# Shaping a minibinder against a CdiI immunity protein

The target is a CdiI immunity protein domain-containing protein from the Rhizobium/Agrobacterium group. The site is formed by helices and loops, and it faces an 89-residue minibinder.

Target sequence: MREFVAKSPGFRAFTRAIIHDPLIFRSHDDIIDFGIGHVLHQFPDTADDLDNFLDYWLNANATDQQLEDLWAASNADFFLIGEAVRPFLARVLEMLREQRGKPSP

Starting binder: RERDKRFPVLGPDNTLIIVIRFKNGIRAAIFDLDDEDDDPTVIIEFDRDGENPKIVEEYYDDDGDRRPLDPDEAIELARAAIRVLRRRQ

All structures and effects on binding are computed from a model of the interface, not measured. Each variant is built on the reference, the best design so far, and compared with it. Residues belong to the binder unless marked as the target's.

## The first strand and nearby loops

Gly11 grazes target His28, Ile81 and Ala84, while Phe31 rests on target Leu23. In the model, does p.Gly11Ala + p.Phe31Tyr tighten or loosen the complex?

Result: Neither appreciably, so the starting design remains the reference. Ala11 meets target Ile81, and its backbone hydrogen-bonds to target His28. Tyr31 keeps an aromatic ring against target Leu23.

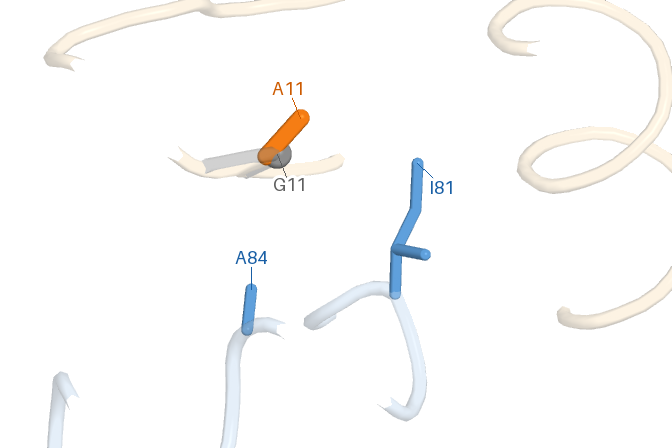
Close-up of p.Gly11Ala, with the old residue gray, the new one orange, and target Ile81 and Ala84 blue. Here and below, any dashes link polar atoms that lie close in one sampled model; some don't hold up in repeat predictions, and the text doesn't count them.

Leu10 nestles among target His28, Ile31, Phe78, Leu80 and Phe88, and pairs its backbone with target Phe79 and Ile81. How would you characterise the predicted outcome of p.Leu10Phe?

Result: Greatly impaired binding in the model, which can no longer place the binder reliably. The rigid ring may be too large for this mostly hydrophobic pocket.

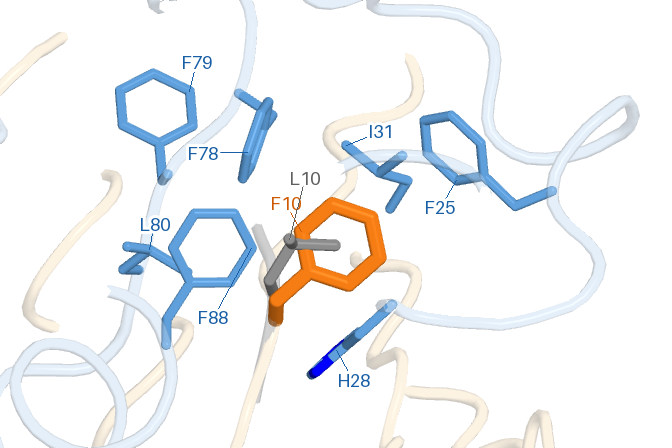
p.Leu10Phe among target His28, Ile31, Phe78, Leu80 and Phe88.

Pro12 skims target His28, Glu83 and Ala84, and Asp35 skims target Arg26. Asn14 touches target Ser27 and hydrogen-bonds to the target His28 backbone. Does p.Pro12Tyr + p.Asn14His + p.Asp35Tyr improve modelled complementarity?

Result: No, predicted binding worsens. Tyr12 hydrogen-bonds to target Glu83, but His14 lacks asparagine's hydrogen bond and Tyr35 finds no lasting partner. No single substitution can be blamed.

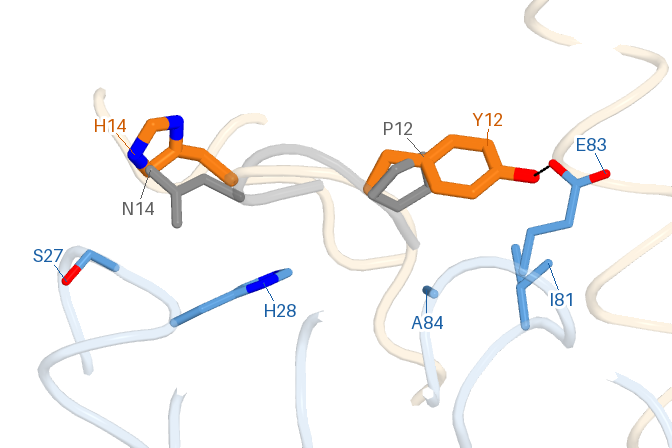
p.Pro12Tyr + p.Asn14His beside target Ser27, His28, Glu83 and Ala84.

Leu33 lies against target Leu23 and Ser27. Arg88, on the helix, contacts target Ala72 and Phe79 and hydrogen-bonds to that alanine's backbone. Is p.Leu33Gln + p.Arg88Val predicted to strengthen or weaken binding?

Result: Neither; predicted binding stays about the same, and the reference stands. Gln33 hydrogen-bonds to the backbone of target Pro22 and Phe25, while Val88 keeps the packing without the hydrogen bond.

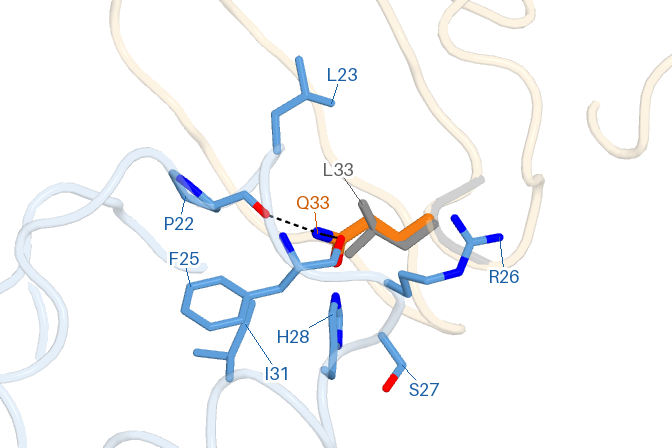
p.Leu33Gln with target Pro22, Leu23, Phe25 and Ser27.

## The pocket, its rim and the helix

Leu10 occupies the pocket, Glu36 brushes target Arg26, and helix residue Val84 leans on target Glu68, Phe79 and Ile81. Is the p.Leu10Val + p.Glu36Asp + p.Val84Phe variant predicted to bind more strongly?

Result: No, it is predicted to bind far more weakly, with no dependable arrangement. An underfilled pocket and a crowded helix face could each contribute.

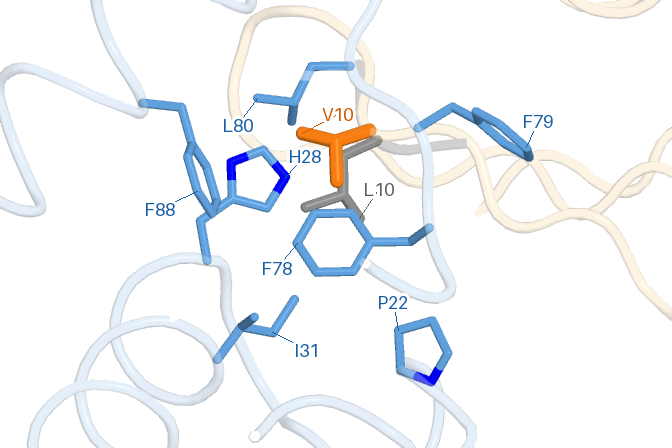
p.Leu10Val with target His28, Ile31, Phe78 and Leu80.

Ala81, also on the helix, only just reaches target Ile81. Does p.Ala81Trp tighten or loosen the computed complex?

Result: It loosens the modelled complex severely, leaving the binder's position uncertain. There is probably no room for an indole ring here.

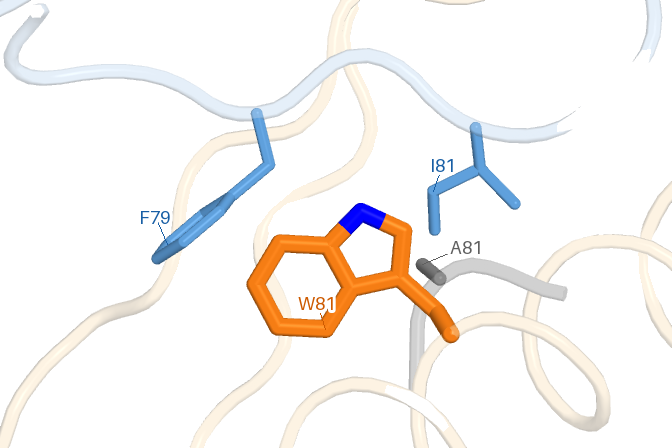
p.Ala81Trp beside target Phe79 and Ile81.

Return to Leu10, whose pocket includes target Ile31. What binding outcome would you expect from p.Leu10Val alone?

Result: Impaired predicted binding. Val10 preserves the backbone pairing but loses target Ile31, presumably because it is shorter. The drop is smaller than in the combined variant, suggesting that the accompanying substitutions added harm there.

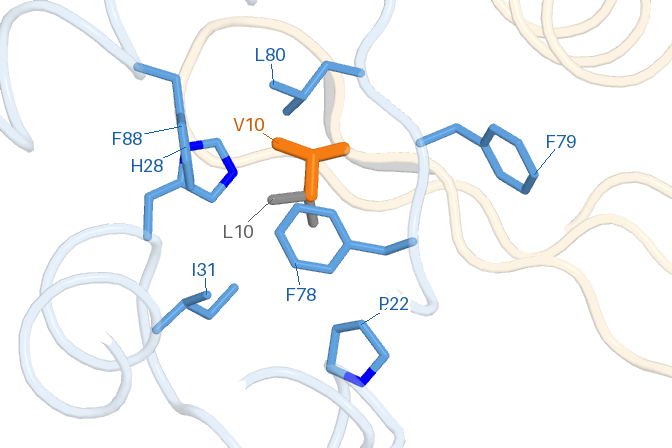
p.Leu10Val amid target Ile31, Phe78, Leu80 and Phe88.

Loop residue Asn14 touches target Ser27 and hydrogen-bonds to the target His28 backbone. Does p.Asn14Asp improve the modelled fit?

Result: No, predicted binding is essentially unchanged, and asparagine stays. Asp14 makes the same contacts, probably because it has a similar shape and can also accept a hydrogen bond.

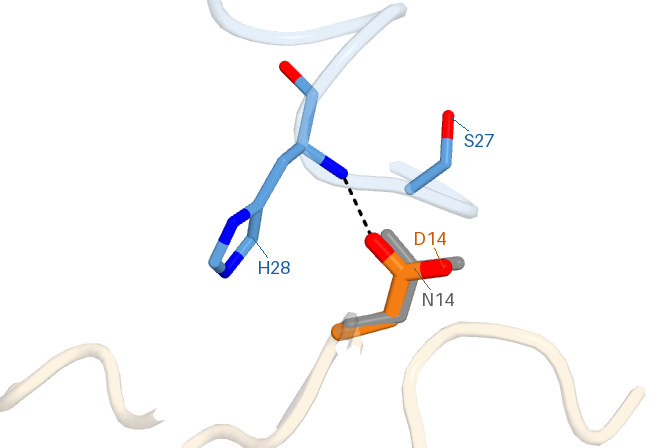
p.Asn14Asp next to target Ser27 and His28.

Leu33 meets target Leu23 and Ser27, Ala80 meets target Ile81, and Val84 meets target Glu68, Phe79 and Ile81. Should p.Leu33Ile + p.Ala80Val + p.Val84Pro strengthen or weaken predicted binding?

Result: It is predicted to weaken it sharply, and no trustworthy complex emerges. Proline tends to disrupt helices, making it a plausible culprit, though its effect is not isolated.

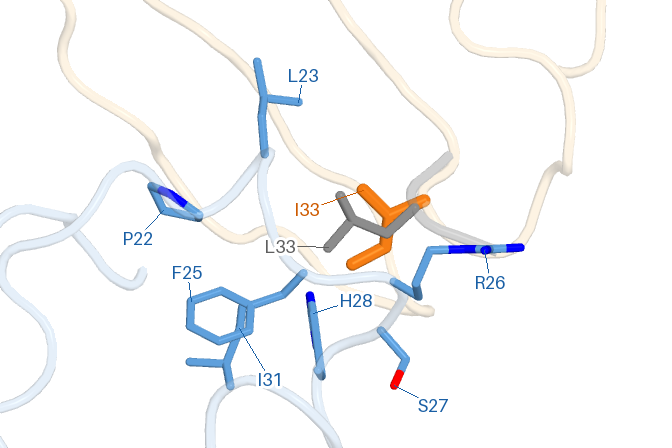
p.Leu33Ile near target Leu23, Arg26 and Ser27.

## The helix end and the strands

Ile17 has no consistent target contact, whereas Arg88 lies on target Ala72 and Phe79, hydrogen-bonding to the former. In the model, does p.Ile17Ala + p.Arg88Phe tighten or loosen the complex?

Result: Neither; the modelled complex is about as tight, and the reference holds. Ala17 stays out of the interface, and the binder's Phe88 packs against the same partners as arginine.

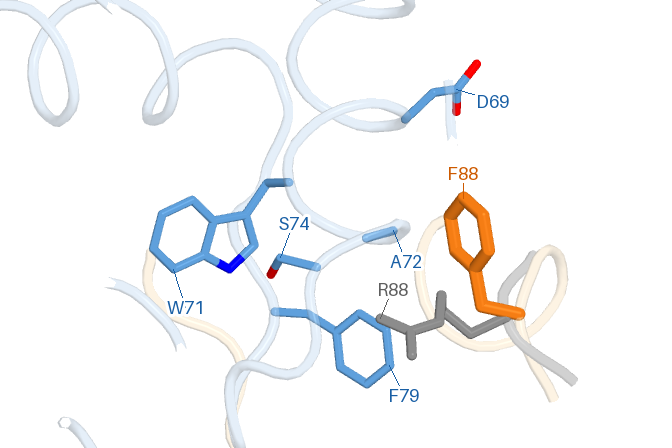
p.Arg88Phe with target Trp71, Ala72 and Phe79.

Arg88 therefore still contacts target Ala72 and Phe79. How would you characterise the predicted outcome of p.Arg88Asn?

Result: Improved predicted binding, and this variant becomes the reference. Asn88 retains the packing but not the hydrogen bond. Valine and phenylalanine did likewise in combined variants without a gain, so the contacts do not explain the improvement.

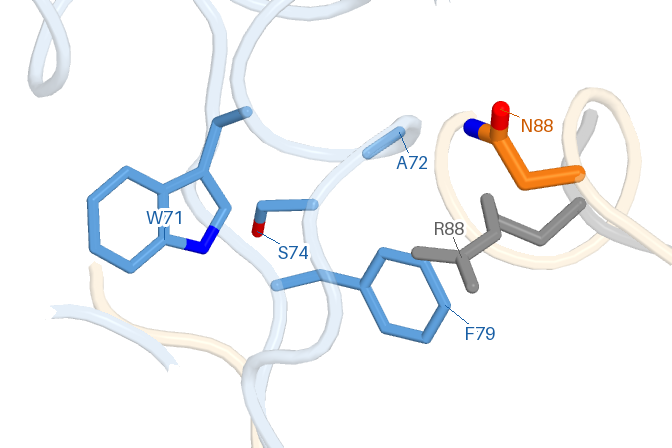
p.Arg88Asn with target Ala72, Ser74 and Phe79.

Pro8 sits against target Pro22 and Phe78 and pairs its backbone with target Phe79. Phe31 touches target Leu23, and loop residue Leu69 has no regular target partner. Does p.Pro8Asn + p.Phe31Tyr + p.Leu69Ile improve modelled complementarity?

Result: Yes, predicted binding improves, and all three join the reference. Their contacts persist, while Ile18 gains target Leu23 and Val9 loses target Leu80. Replacing proline may relax the first strand, but no variant tests that alone.

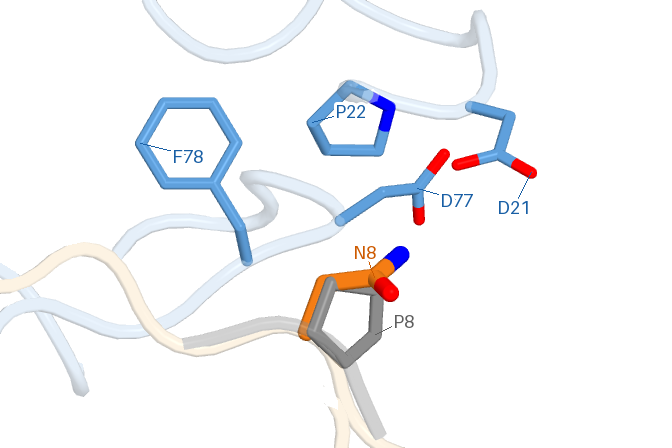
p.Pro8Asn beside target Asp21, Pro22, Asp77 and Phe78.

Arg6 forms a salt bridge with target Asp21, Pro12 grazes target Glu83 and Ala84, and Ala81 grazes target Ile81. Is p.Arg6Gln + p.Pro12Asn + p.Ala81Met predicted to bind more strongly?

Result: No, expected binding is much weaker, and the binder cannot be placed with confidence. As with tryptophan, bulk at position 81 is suspect, although the other substitutions may contribute.

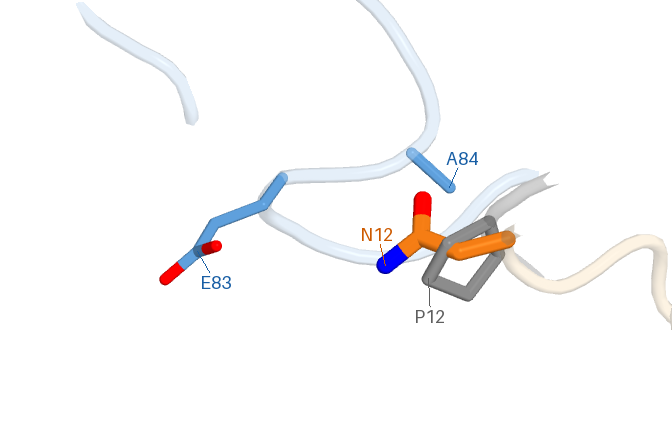
p.Pro12Asn near target Glu83 and Ala84.

## The second strand and its neighbours

Ile17 brushes target Ile81, Ile18 rests on target Leu23, and helix residue Leu77 skims target Ile81 and Glu83. Does p.Ile17Val + p.Ile18Met + p.Leu77Gln tighten or loosen the modelled complex?

Result: The computed complex loosens. Val17 and Met18 hold no stable contact, Gln77 only brushes target Ile81, and Leu10 loses target Ile31. Poorer hydrophobic packing may outweigh a new hydrogen bond from Asn8 to target Asp21.

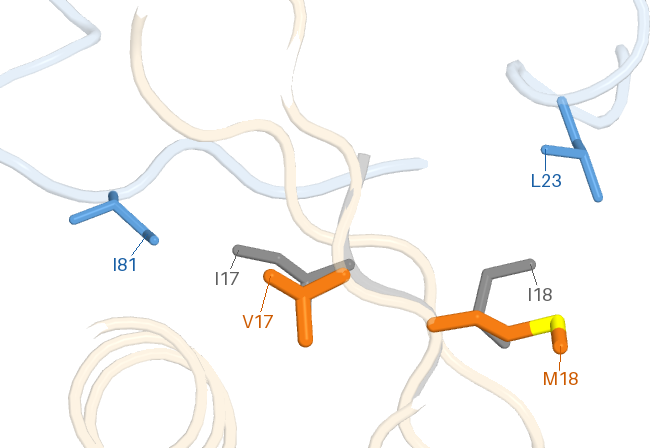
p.Ile17Val + p.Ile18Met with target Leu23 and Ile81.

Leu16 covers target Pro22 and Leu23. What binding outcome would you predict for p.Leu16Ala?

Result: Roughly unchanged binding in the model, so leucine stays. Ala16 scarcely reaches target Leu23, and Arg83 loses its links to target Gln65 and Glu68. New contacts, Leu10 with target Pro22 and Asn8 with the target Asp77 backbone, may compensate.

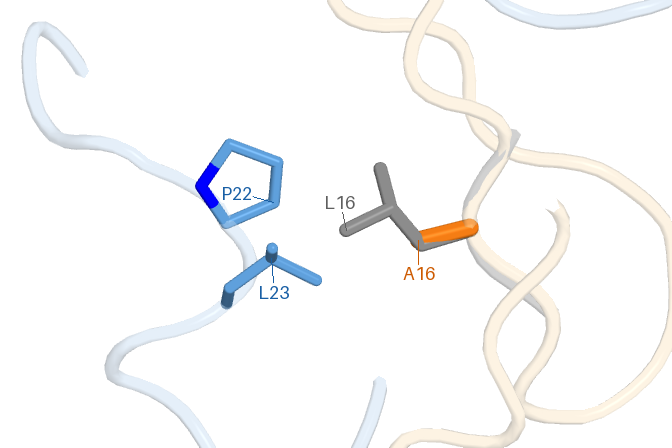
p.Leu16Ala beside target Pro22 and Leu23.

Ile20 makes no sustained target contact, while Leu85, on the helix, presses on target Phe79. Does p.Ile20Asp + p.Leu85Val improve the computed fit?

Result: Yes, predicted binding improves, and both enter the reference. Val85 still meets target Phe79, Asp20 stays out of contact, and Arg6 loses its salt bridge to target Asp21. The contacts offer no clear explanation, and neither substitution can be credited alone.

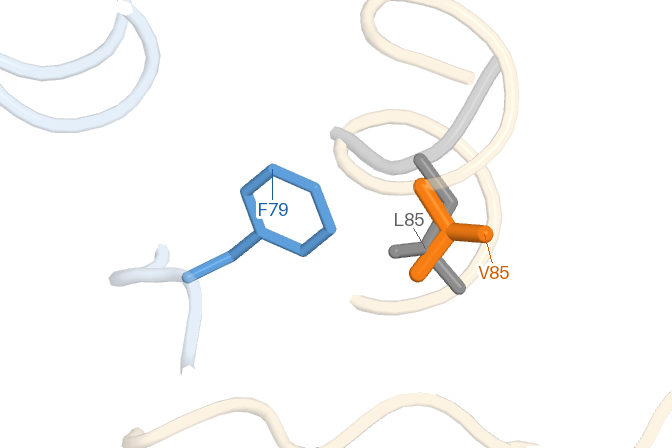
p.Leu85Val against target Phe79.

Pro12 skims target Glu83 and Ala84, Asn14 engages target Ser27 and His28, and Asp35 grazes target Arg26. Is p.Pro12Lys + p.Asn14Leu + p.Asp35Tyr predicted to strengthen or weaken binding?

Result: It is predicted to weaken it. Lys12 settles against proline's neighbours and the Tyr35 backbone hydrogen-bonds to target Arg26, but Leu10 loses target His28, Ile31 and Phe88. Leu14, like histidine earlier, lacks the hydrogen bond to target His28, which may help seat the loop.

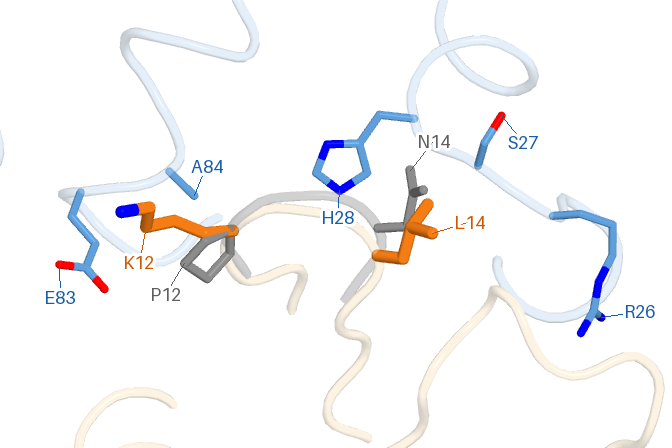
p.Pro12Lys + p.Asn14Leu with target Ser27, His28, Glu83 and Ala84.

## The whole interface

The best design carries p.Pro8Asn + p.Ile20Asp + p.Phe31Tyr + p.Leu69Ile + p.Leu85Val + p.Arg88Asn. Its interface is modelled with confidence, and its predicted binding is far better than the starting design's.

Final binder: RERDKRFNVLGPDNTLIIVDRFKNGIRAAIYDLDDEDDDPTVIIEFDRDGENPKIVEEYYDDDGDRRPIDPDEAIELARAAIRVVRRNQ

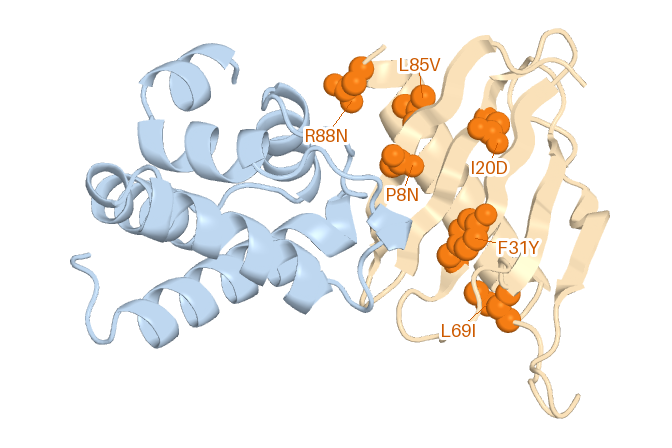
The final complex, with the target pale blue, the binder pale orange and the substituted side chains as orange spheres.

What does this target want? The predictions favor a strand whose backbone at positions 8 and 10 pairs with target Phe79 and Ile81, with leucine at 10 filling the pocket. Alongside it, they favor asparagine or aspartate at 14 to reach the target His28 backbone. Hydrophobic side chains at 16, 18, 31 and 33 cover target Leu23, though 16 and 33 tolerate change.

On the helix, the predictions favor compact nonpolar residues at 80, 81, 84 and 85, near target Phe79 and Ile81, and asparagine over arginine at 88. The best design also keeps salt bridges from Asp38 to target Arg26 and from Arg87 to target Glu68 and Asp69.

The predictions argue against phenylalanine or valine at 10 and tryptophan at 81. With less certainty, since these substitutions come only in combinations, they also discourage methionine at 81, phenylalanine or proline at 84, and histidine or leucine at 14.